# Side-chain changes in a minibinder against the La domain of LARP6

The starting design is a 92-residue minibinder whose two helices, joined by a loop, lie against the HTH La-type RNA-binding domain of human La-related protein 6 (LARP6). Every verdict on binding here is a prediction drawn from a modeled interface, so neither structures nor outcomes are measured.

Target sequence: KPPDEELIKKLVDQIEFYFSDENLEKDAFLLKHVRRNKLGYVSVKLLTSFKKVKHLTRDWRTTAHALKYSVVLELNEDHRKVRRTTPVPLFP

Starting design: SRKKRLEEELSDLKGSLRLAQIEEIVLKKKIQVLKRSVARMKKEGKSKEDVGKYQNLLKKTKRDLVANKKEIVRLKREVRKVAAQLAAVRAS

Here is the predicted structure of the unmutated complex.
């Protein structure tokens, strides 16, 4: 069955916010994970464990599917990790 | 029943087609975002290695768009096939 478009939009909006410049500047935990490697990938399973995402779905595979519809985020080949398509700025 | 199974299959195919069409729009926008990101990074004097990573992502996204357009054609064909099968069942 095709996934629910409303759920997809909610998941994409929430996770794009997490990766926004505004949020990353204030979210040391997520920024650390983004900077853990040069490619900037963060585990989709980790993101699904965040409170506001967990409220929407407990299944990381649903999160990964939804992220295919993000303009500013990119999944890796096995869809287990996601990163920004835009560079992360250097924060003061 | 056969009729009910075909109706459900047709509904699912139409849903998949709509999502594929939304993905096409997303991929086109993503290509534009990546082009702007590459241009900005070059203007800012970012390393060839860093720019190259985004250029590779742009290439991948263009390939994804080609594959997505082929999937849309396939889904349109499947919708027509199942719709014809359903019409035949309703006429018998």
């Amino acid at each position: 069955k095709p996934p629910d478009e409303e759920l997809i939009k909610k998941l994409v909006d929430q996770i794009e916010f997490y990766f926004s410049d505004e949020n990353l500047e204030k979210d040391a935990f997520l920024l650390k994970h983004v900077r853990r490697n040069k490619l900037g990938y963060v585990s989709v399973k980790l993101l699904t464990s965040f409170k506001k995402v967990k409220h929407l779905t407990r299944d990381w595979r649903t999160t990964a599917h939804a992220l295919k519809y993000s303009v500013v985020l990119e999944l890796n080949e096995d869809h287990r990790k996601v990163r920004r398509t835009t560079p992360v700025p250097l924060f003061p | 029943s056969r009729k009910k199974r075909l109706e459900e299959e047709l509904s699912d195919l139409k849903g998949s087609l709509r999502l594929a069409q939304i993905e096409e729009i997303v991929l086109k926008k993503k290509i534009q975002v990546l082009k702007r990101s590459v241009a900005r990074m070059k203007k800012e004097g970012k390393s060839k290695e860093d720019v190259g990573k985004y250029q590779n992502l742009l290439k991948k996204t263009k390939r994804d768009l080609v594959a997505n357009k082929k999937e849309i054609v396939r889904l349109k064909r499947e919708v027509r096939k199942v719709a014809a099968q359903l019409a035949a069942v309703r006429a018998s």

The binder's first helix makes most of the contacts. Asp12 and Leu19 cover the target's N-terminal residues, and Arg18 forms a salt bridge with target Glu5. Further along, Glu23, Val26 and Lys29 lie across target Tyr69 and Val71, while binder Lys30 pairs with target Glu74 and hydrogen-bonds to the backbone of target Leu73.

Binder Leu34, Met41 and Tyr54 meet the target loop running from Thr85 to Pro87. On the second helix, Leu57, Lys60 and Asp64 gather near target Glu74.

## Ser16Tyr + Lys46Tyr

With Ser16Tyr + Lys46Tyr, predicted affinity increases greatly. Binder Ser16 only grazes target Pro2, whereas tyrosine lies against both Lys1 and Pro2 and hydrogen-bonds to the Lys1 backbone. In the binder's loop, Lys46 has no lasting contact, and Tyr46 just reaches target Pro87.

Aromatic rings sit well against proline, which may explain the gain, though the credit cannot be divided between the changes. Both are carried forward.

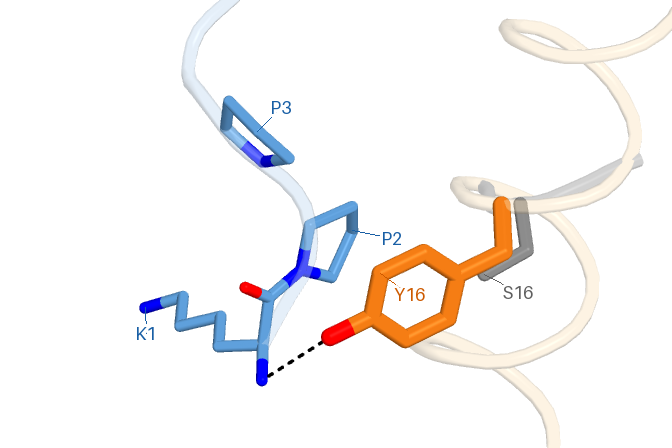
Ser16Tyr beside target Lys1, Pro2 and Pro3, with the old side chain gray, the new one orange and target residues blue. In every panel, a dashed line is a polar contact in that particular model; a bond that most other predictions lack is treated as absent in the text.

## Asp50Glu + Thr61Lys

The variant Asp50Glu + Thr61Lys ranks about the same as the best design so far. Binder position 50 makes no stable contact with either acid. Lys61, unlike threonine, reaches target Glu74 and forms a salt bridge, while binder Lys53 leaves target Leu39. Since binder Lys30 already pairs with that glutamate, another positive partner may add little. Neither change is kept.

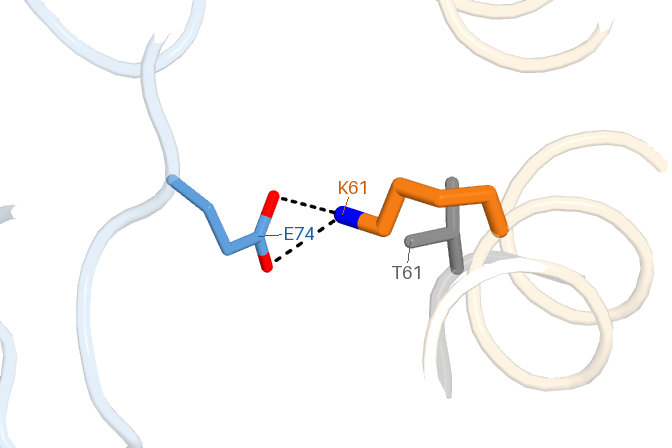
Thr61Lys with target Glu74.

## Met41Tyr + Asp50Glu

The predicted effect of Met41Tyr + Asp50Glu is neutral. Near the end of the binder's first helix, tyrosine rests on target Pro87 just as methionine does, and binder Glu50 again finds no partner. The ring seems to replace one adequate nonpolar contact with another, and the variant is set aside.

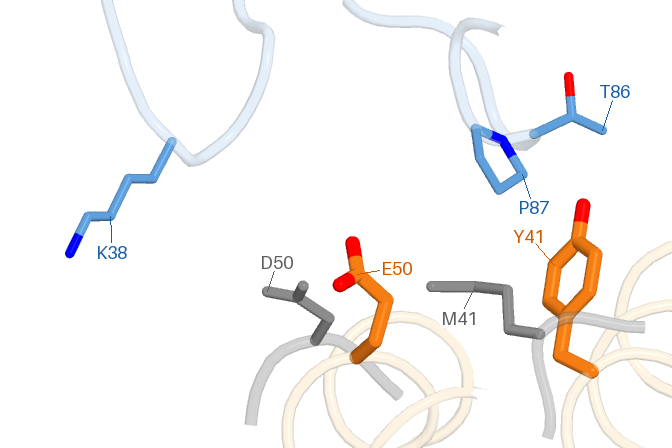
Met41Tyr + Asp50Glu with target Lys38, Thr86 and Pro87.

## Met41Trp + Leu57Tyr

For Met41Trp + Leu57Tyr, predicted binding is weaker, and both are dropped. Binder Trp41 touches target Thr86 as well as Pro87, and binder Tyr57 keeps leucine's contact with target Glu74. Further contacts appear elsewhere, so the contacts do not explain the decline. One of the larger rings may fit its site poorly.

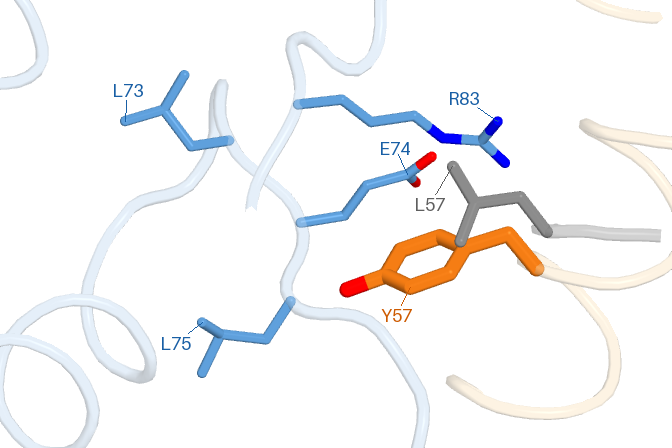
Leu57Tyr with target Leu73, Glu74, Leu75 and Arg83.

## Tyr16Glu + Glu23Leu

Tyr16Glu + Glu23Leu leaves predicted affinity about where it was. Binder Glu16 gives up tyrosine's contacts with target Lys1 and Pro2, and binder Asp12 loses them too. In the middle of the first helix, Leu23 takes over glutamate's contact with target Tyr69.

A loss at one site could be hiding a gain at the other, or both changes could matter little. The best design so far stays as it is.

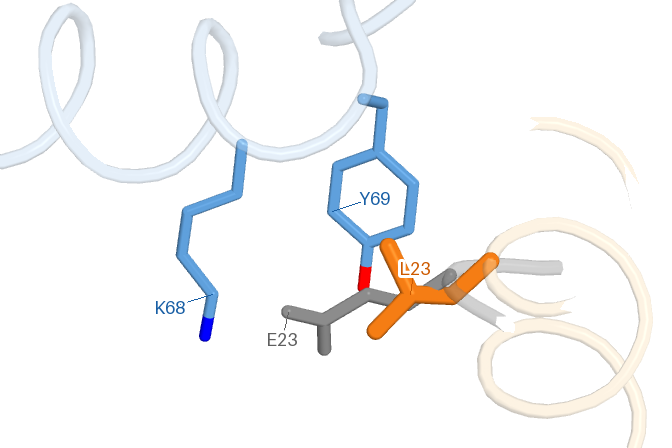
Glu23Leu with target Lys68 and Tyr69.

## Glu23Leu + Leu34Tyr

The pairing Glu23Leu + Leu34Tyr ranks better. Binder Leu23 now touches target Lys68 as well as Tyr69, and binder Tyr34 sits against target Thr85 as leucine did. Nearby, binder Tyr54 gains a hydrogen bond to the backbone of that threonine.

Leucine plausibly suits a surface made of an aromatic ring and a lysine's hydrocarbon stem, because it covers them without drawing a charge out of water. Either change could be responsible, however, and both are kept.

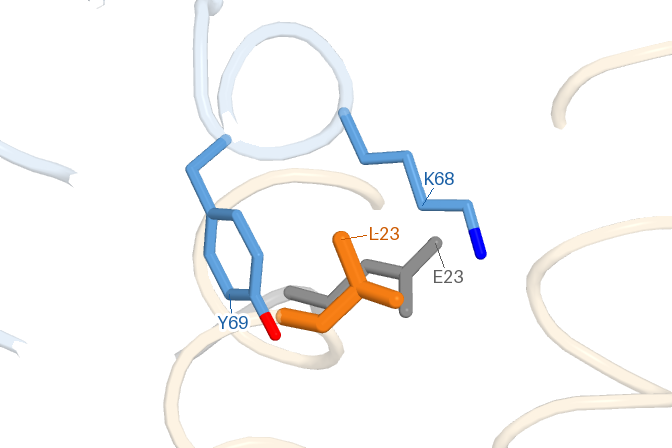
Glu23Leu beside target Lys68 and Tyr69.

## Lys53Asp + Asp64Lys

The two charge reversals Lys53Asp + Asp64Lys have a slightly positive predicted effect. Both lie on the binder's second helix. Position 53 has no persistent target contact before or after, while Lys64 brushes target Glu74, which aspartate did not steadily touch.

Replacing a negative charge with a positive one near a glutamate could help even without close contact. Both changes join the best design so far.

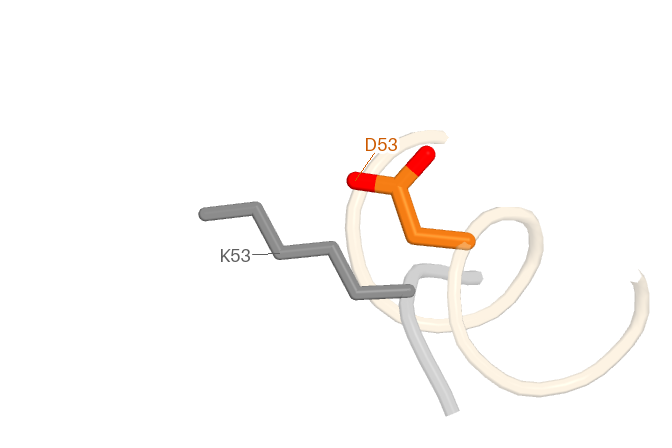
Lys53Asp, with no target residue near enough to be drawn.

## Arg18Tyr + Val73Ile

Arg18Tyr + Val73Ile is predicted to be harmless but brings no gain, so it is not adopted. Binder Tyr18 stays against target Glu5 without arginine's salt bridge, and binder position 73 remains out of contact. The ring's broad surface may make up for the missing charge pair.

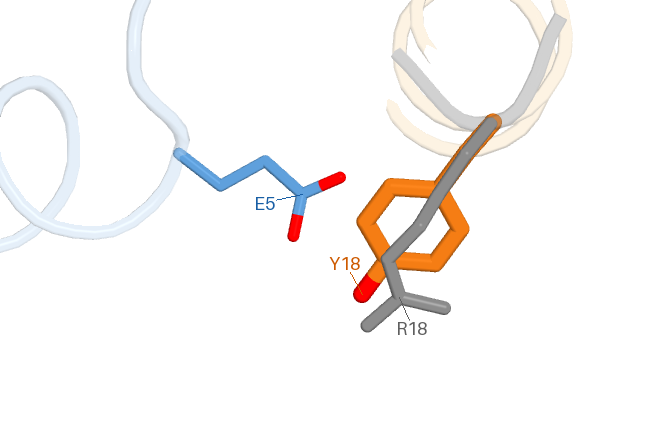
Arg18Tyr with target Glu5.

## Tyr16Asp + Tyr34Leu

With Tyr16Asp + Tyr34Leu, predicted binding is essentially unchanged. Binder Asp16 retains only a glancing contact with target Pro2. Binder Leu34 still meets target Thr85 but cannot make the hydrogen bond to target Glu74 that Tyr34 shows in the best design so far.

Neighbors may compensate, as binder Leu19 picks up target Pro2 and binder Lys30 settles against target Glu74 and Thr85. Neither tyrosine looks indispensable, but both stay.

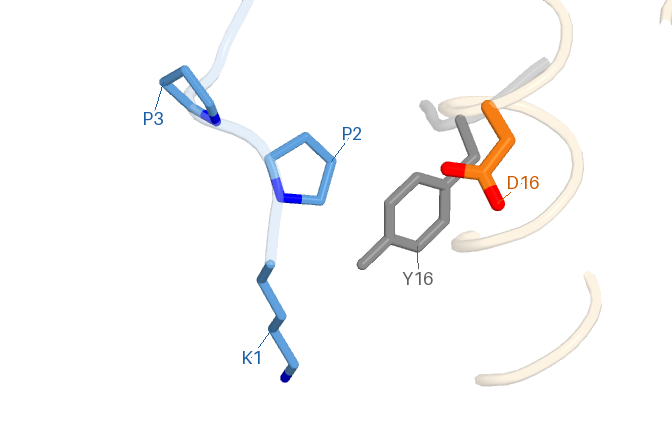
Tyr16Asp with target Lys1, Pro2 and Pro3.

## Val26Ile + Lys48Pro

Val26Ile + Lys48Pro is predicted to be harmful. Binder Ile26 touches the same target residues as valine, Tyr69 and Val71, and binder position 48 is out of contact either way. Elsewhere, binder Lys30 loses its salt bridge to target Glu74, and binder Tyr34 leaves target Thr85.

The extra methyl group might wedge the surfaces apart, or proline might reshape the start of the second helix. The variant cannot distinguish these causes and is discarded.

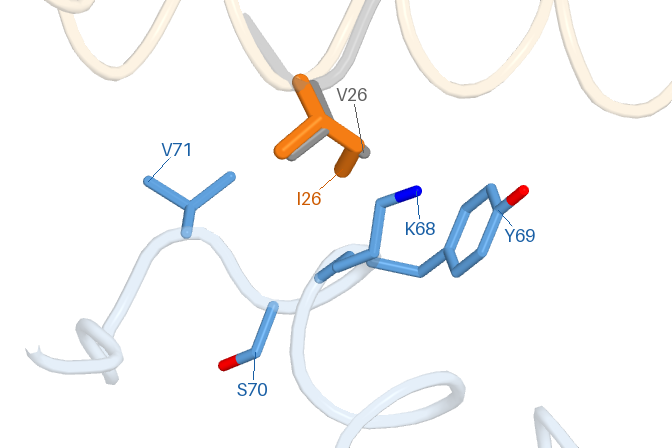
Val26Ile with target Lys68, Tyr69, Ser70 and Val71.

## Tyr16Met + Lys64Leu

On making Tyr16Met + Lys64Leu, predicted affinity decreases. Binder Met16 keeps contact with target Pro2 but not Lys1. Binder Leu64 no longer reaches target Glu74, and the salt bridge from binder Lys30 to that glutamate also disappears.

Earlier variants tolerate losing Tyr16, so poorer charge pairing around the glutamate is the likelier cause, though it is not isolated here. Neither change is retained.

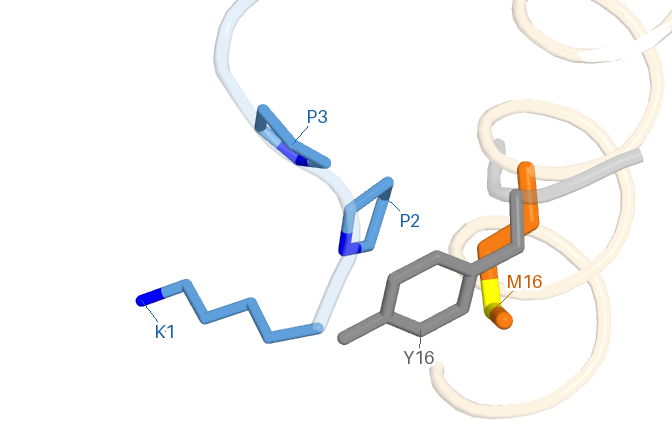
Tyr16Met with target Lys1, Pro2 and Pro3.

## Arg18Leu

The single change Arg18Leu ranks worse. Arginine lies along target Glu5 and pairs with its charge, whereas leucine hardly reaches it. Binder Leu19 and Ile22 lose contact with that glutamate too.

Because uncharged tyrosine is tolerated at this position, the missing salt bridge is probably only part of the explanation. A side chain long enough to maintain contact seems to matter, and arginine stays.

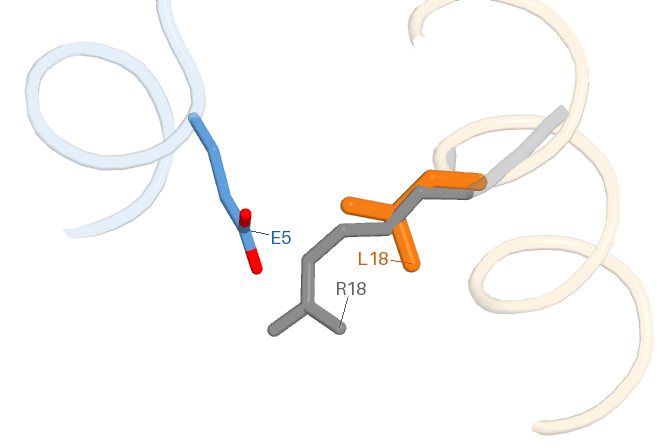
Arg18Leu with target Glu5.

## Leu57Met

Leu57Met makes predicted binding stronger and is carried forward. Both side chains reach from the second helix to target Glu74, so the visible differences lie nearby. Binder Lys30 gains contact with target Thr85, binder Tyr34 closes against target Glu74, and binder Ser37 hydrogen-bonds to the target Thr85 backbone as binder Tyr54 releases it.

Unbranched, flexible methionine may let these neighbors settle more closely. That would also fit the weaker prediction for the variant with a rigid tyrosine here.

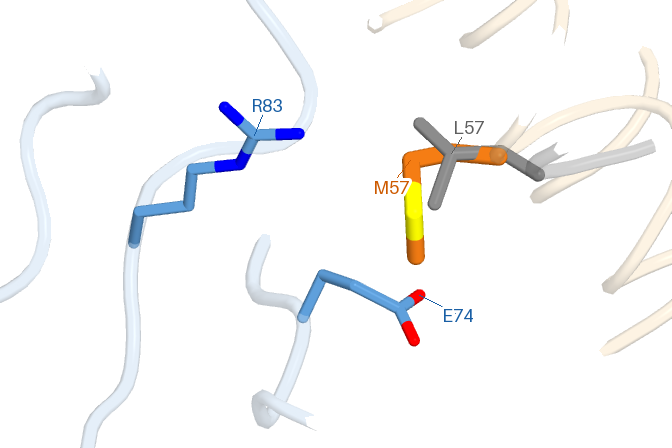
Leu57Met with target Glu74 and Arg83.

## Tyr54Trp

Tyr54Trp has little predicted effect. Binder Tyr54 lies against target Thr85 and Thr86 and hydrogen-bonds to the backbone of target Arg84. Tryptophan instead covers target Arg83 and Thr85 and bonds to the Thr85 backbone. Each ring offers a flat surface and a hydrogen-bond donor, so the exchange appears even. Tyrosine remains.

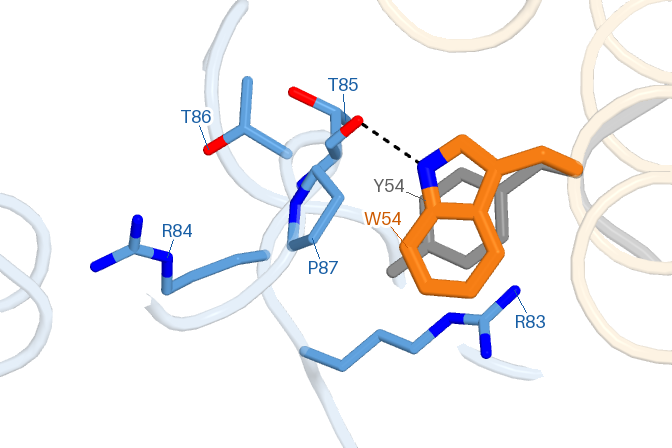
Tyr54Trp with target Arg83, Arg84, Thr85, Thr86 and Pro87.

## Asp12Trp + Tyr16Trp

Asp12Trp + Tyr16Trp ranks about level with the best design so far and is not kept. Binder Trp12 touches target Lys1 and Pro2, as aspartate does. Binder Trp16 extends to target Pro3 but lacks the hydrogen bond to the Lys1 backbone.

Elsewhere, binder Asp53 loses a salt bridge to target Arg83 that it has by now acquired. Gains and losses may cancel, or extra bulk at the target's chain end may simply offer little.

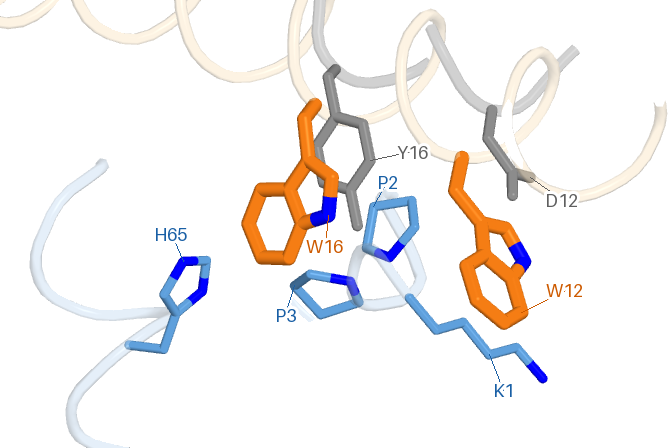
Asp12Trp + Tyr16Trp with target Lys1, Pro2, Pro3 and His65.

## Tyr16Leu

On its own, Tyr16Leu is predicted to be harmless, with no improvement. Leucine preserves the contact with target Pro2 and gives up both the contact and the hydrogen bond with target Lys1. This suggests that neither the ring nor its hydrogen bond is essential in this background. Tyrosine is retained.

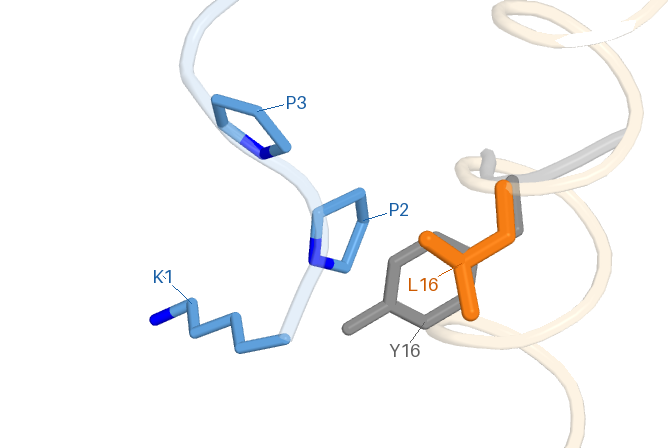
Tyr16Leu with target Lys1, Pro2 and Pro3.

## The final design

The best design overall carries Ser16Tyr + Glu23Leu + Leu34Tyr + Lys46Tyr + Lys53Asp + Leu57Met + Asp64Lys. Its predicted binding is far stronger than that of the starting design, and its interface is modeled with confidence.

Final sequence: SRKKRLEEELSDLKGYLRLAQILEIVLKKKIQVYKRSVARMKKEGYSKEDVGDYQNMLKKTKRKLVANKKEIVRLKREVRKVAAQLAAVRAS

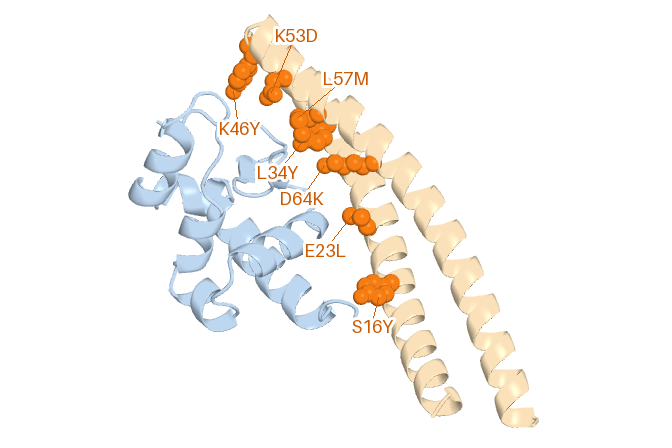
The whole final complex, with the target pale blue, the binder pale orange and side chains that differ from the start as orange spheres.

## What this target wants from a binder

Around target Glu74, the predictions favor positive charge and adaptable packing. In the final model, binder Lys30 and Lys64 form salt bridges to it, Tyr34 donates a hydrogen bond, and Met57 rests against it. Methionine at 57 is the only gain traced to a single change. Nearby, binder Lys60 pairs with target Glu77, and binder Asp53 with target Arg83.

Over target Tyr69 and Val71, the favored surface is aliphatic, built from binder Leu19, Leu23 and Val26. Target Glu5 appears to need a long side chain at binder position 18, either arginine or possibly tyrosine. Along target Arg84 to Pro87, the models place an aromatic hydrogen-bond donor at binder position 54, with Ser37 bonding to the target backbone and Met41 and Tyr46 against the proline.

The largest predicted gain comes from tyrosines at binder positions 16 and 46 together, although position 16 then accepts quite different side chains.

The predictions argue against leucine at binder position 18. With less certainty, because the changes come in pairs, they also disfavor removing the positive charge at 64, combining large rings at 41 and 57, and combining isoleucine at 26 with proline at 48. Added bulk or an extra salt bridge does not reliably raise predicted affinity, so each change is best judged together with what its neighbors gain or lose.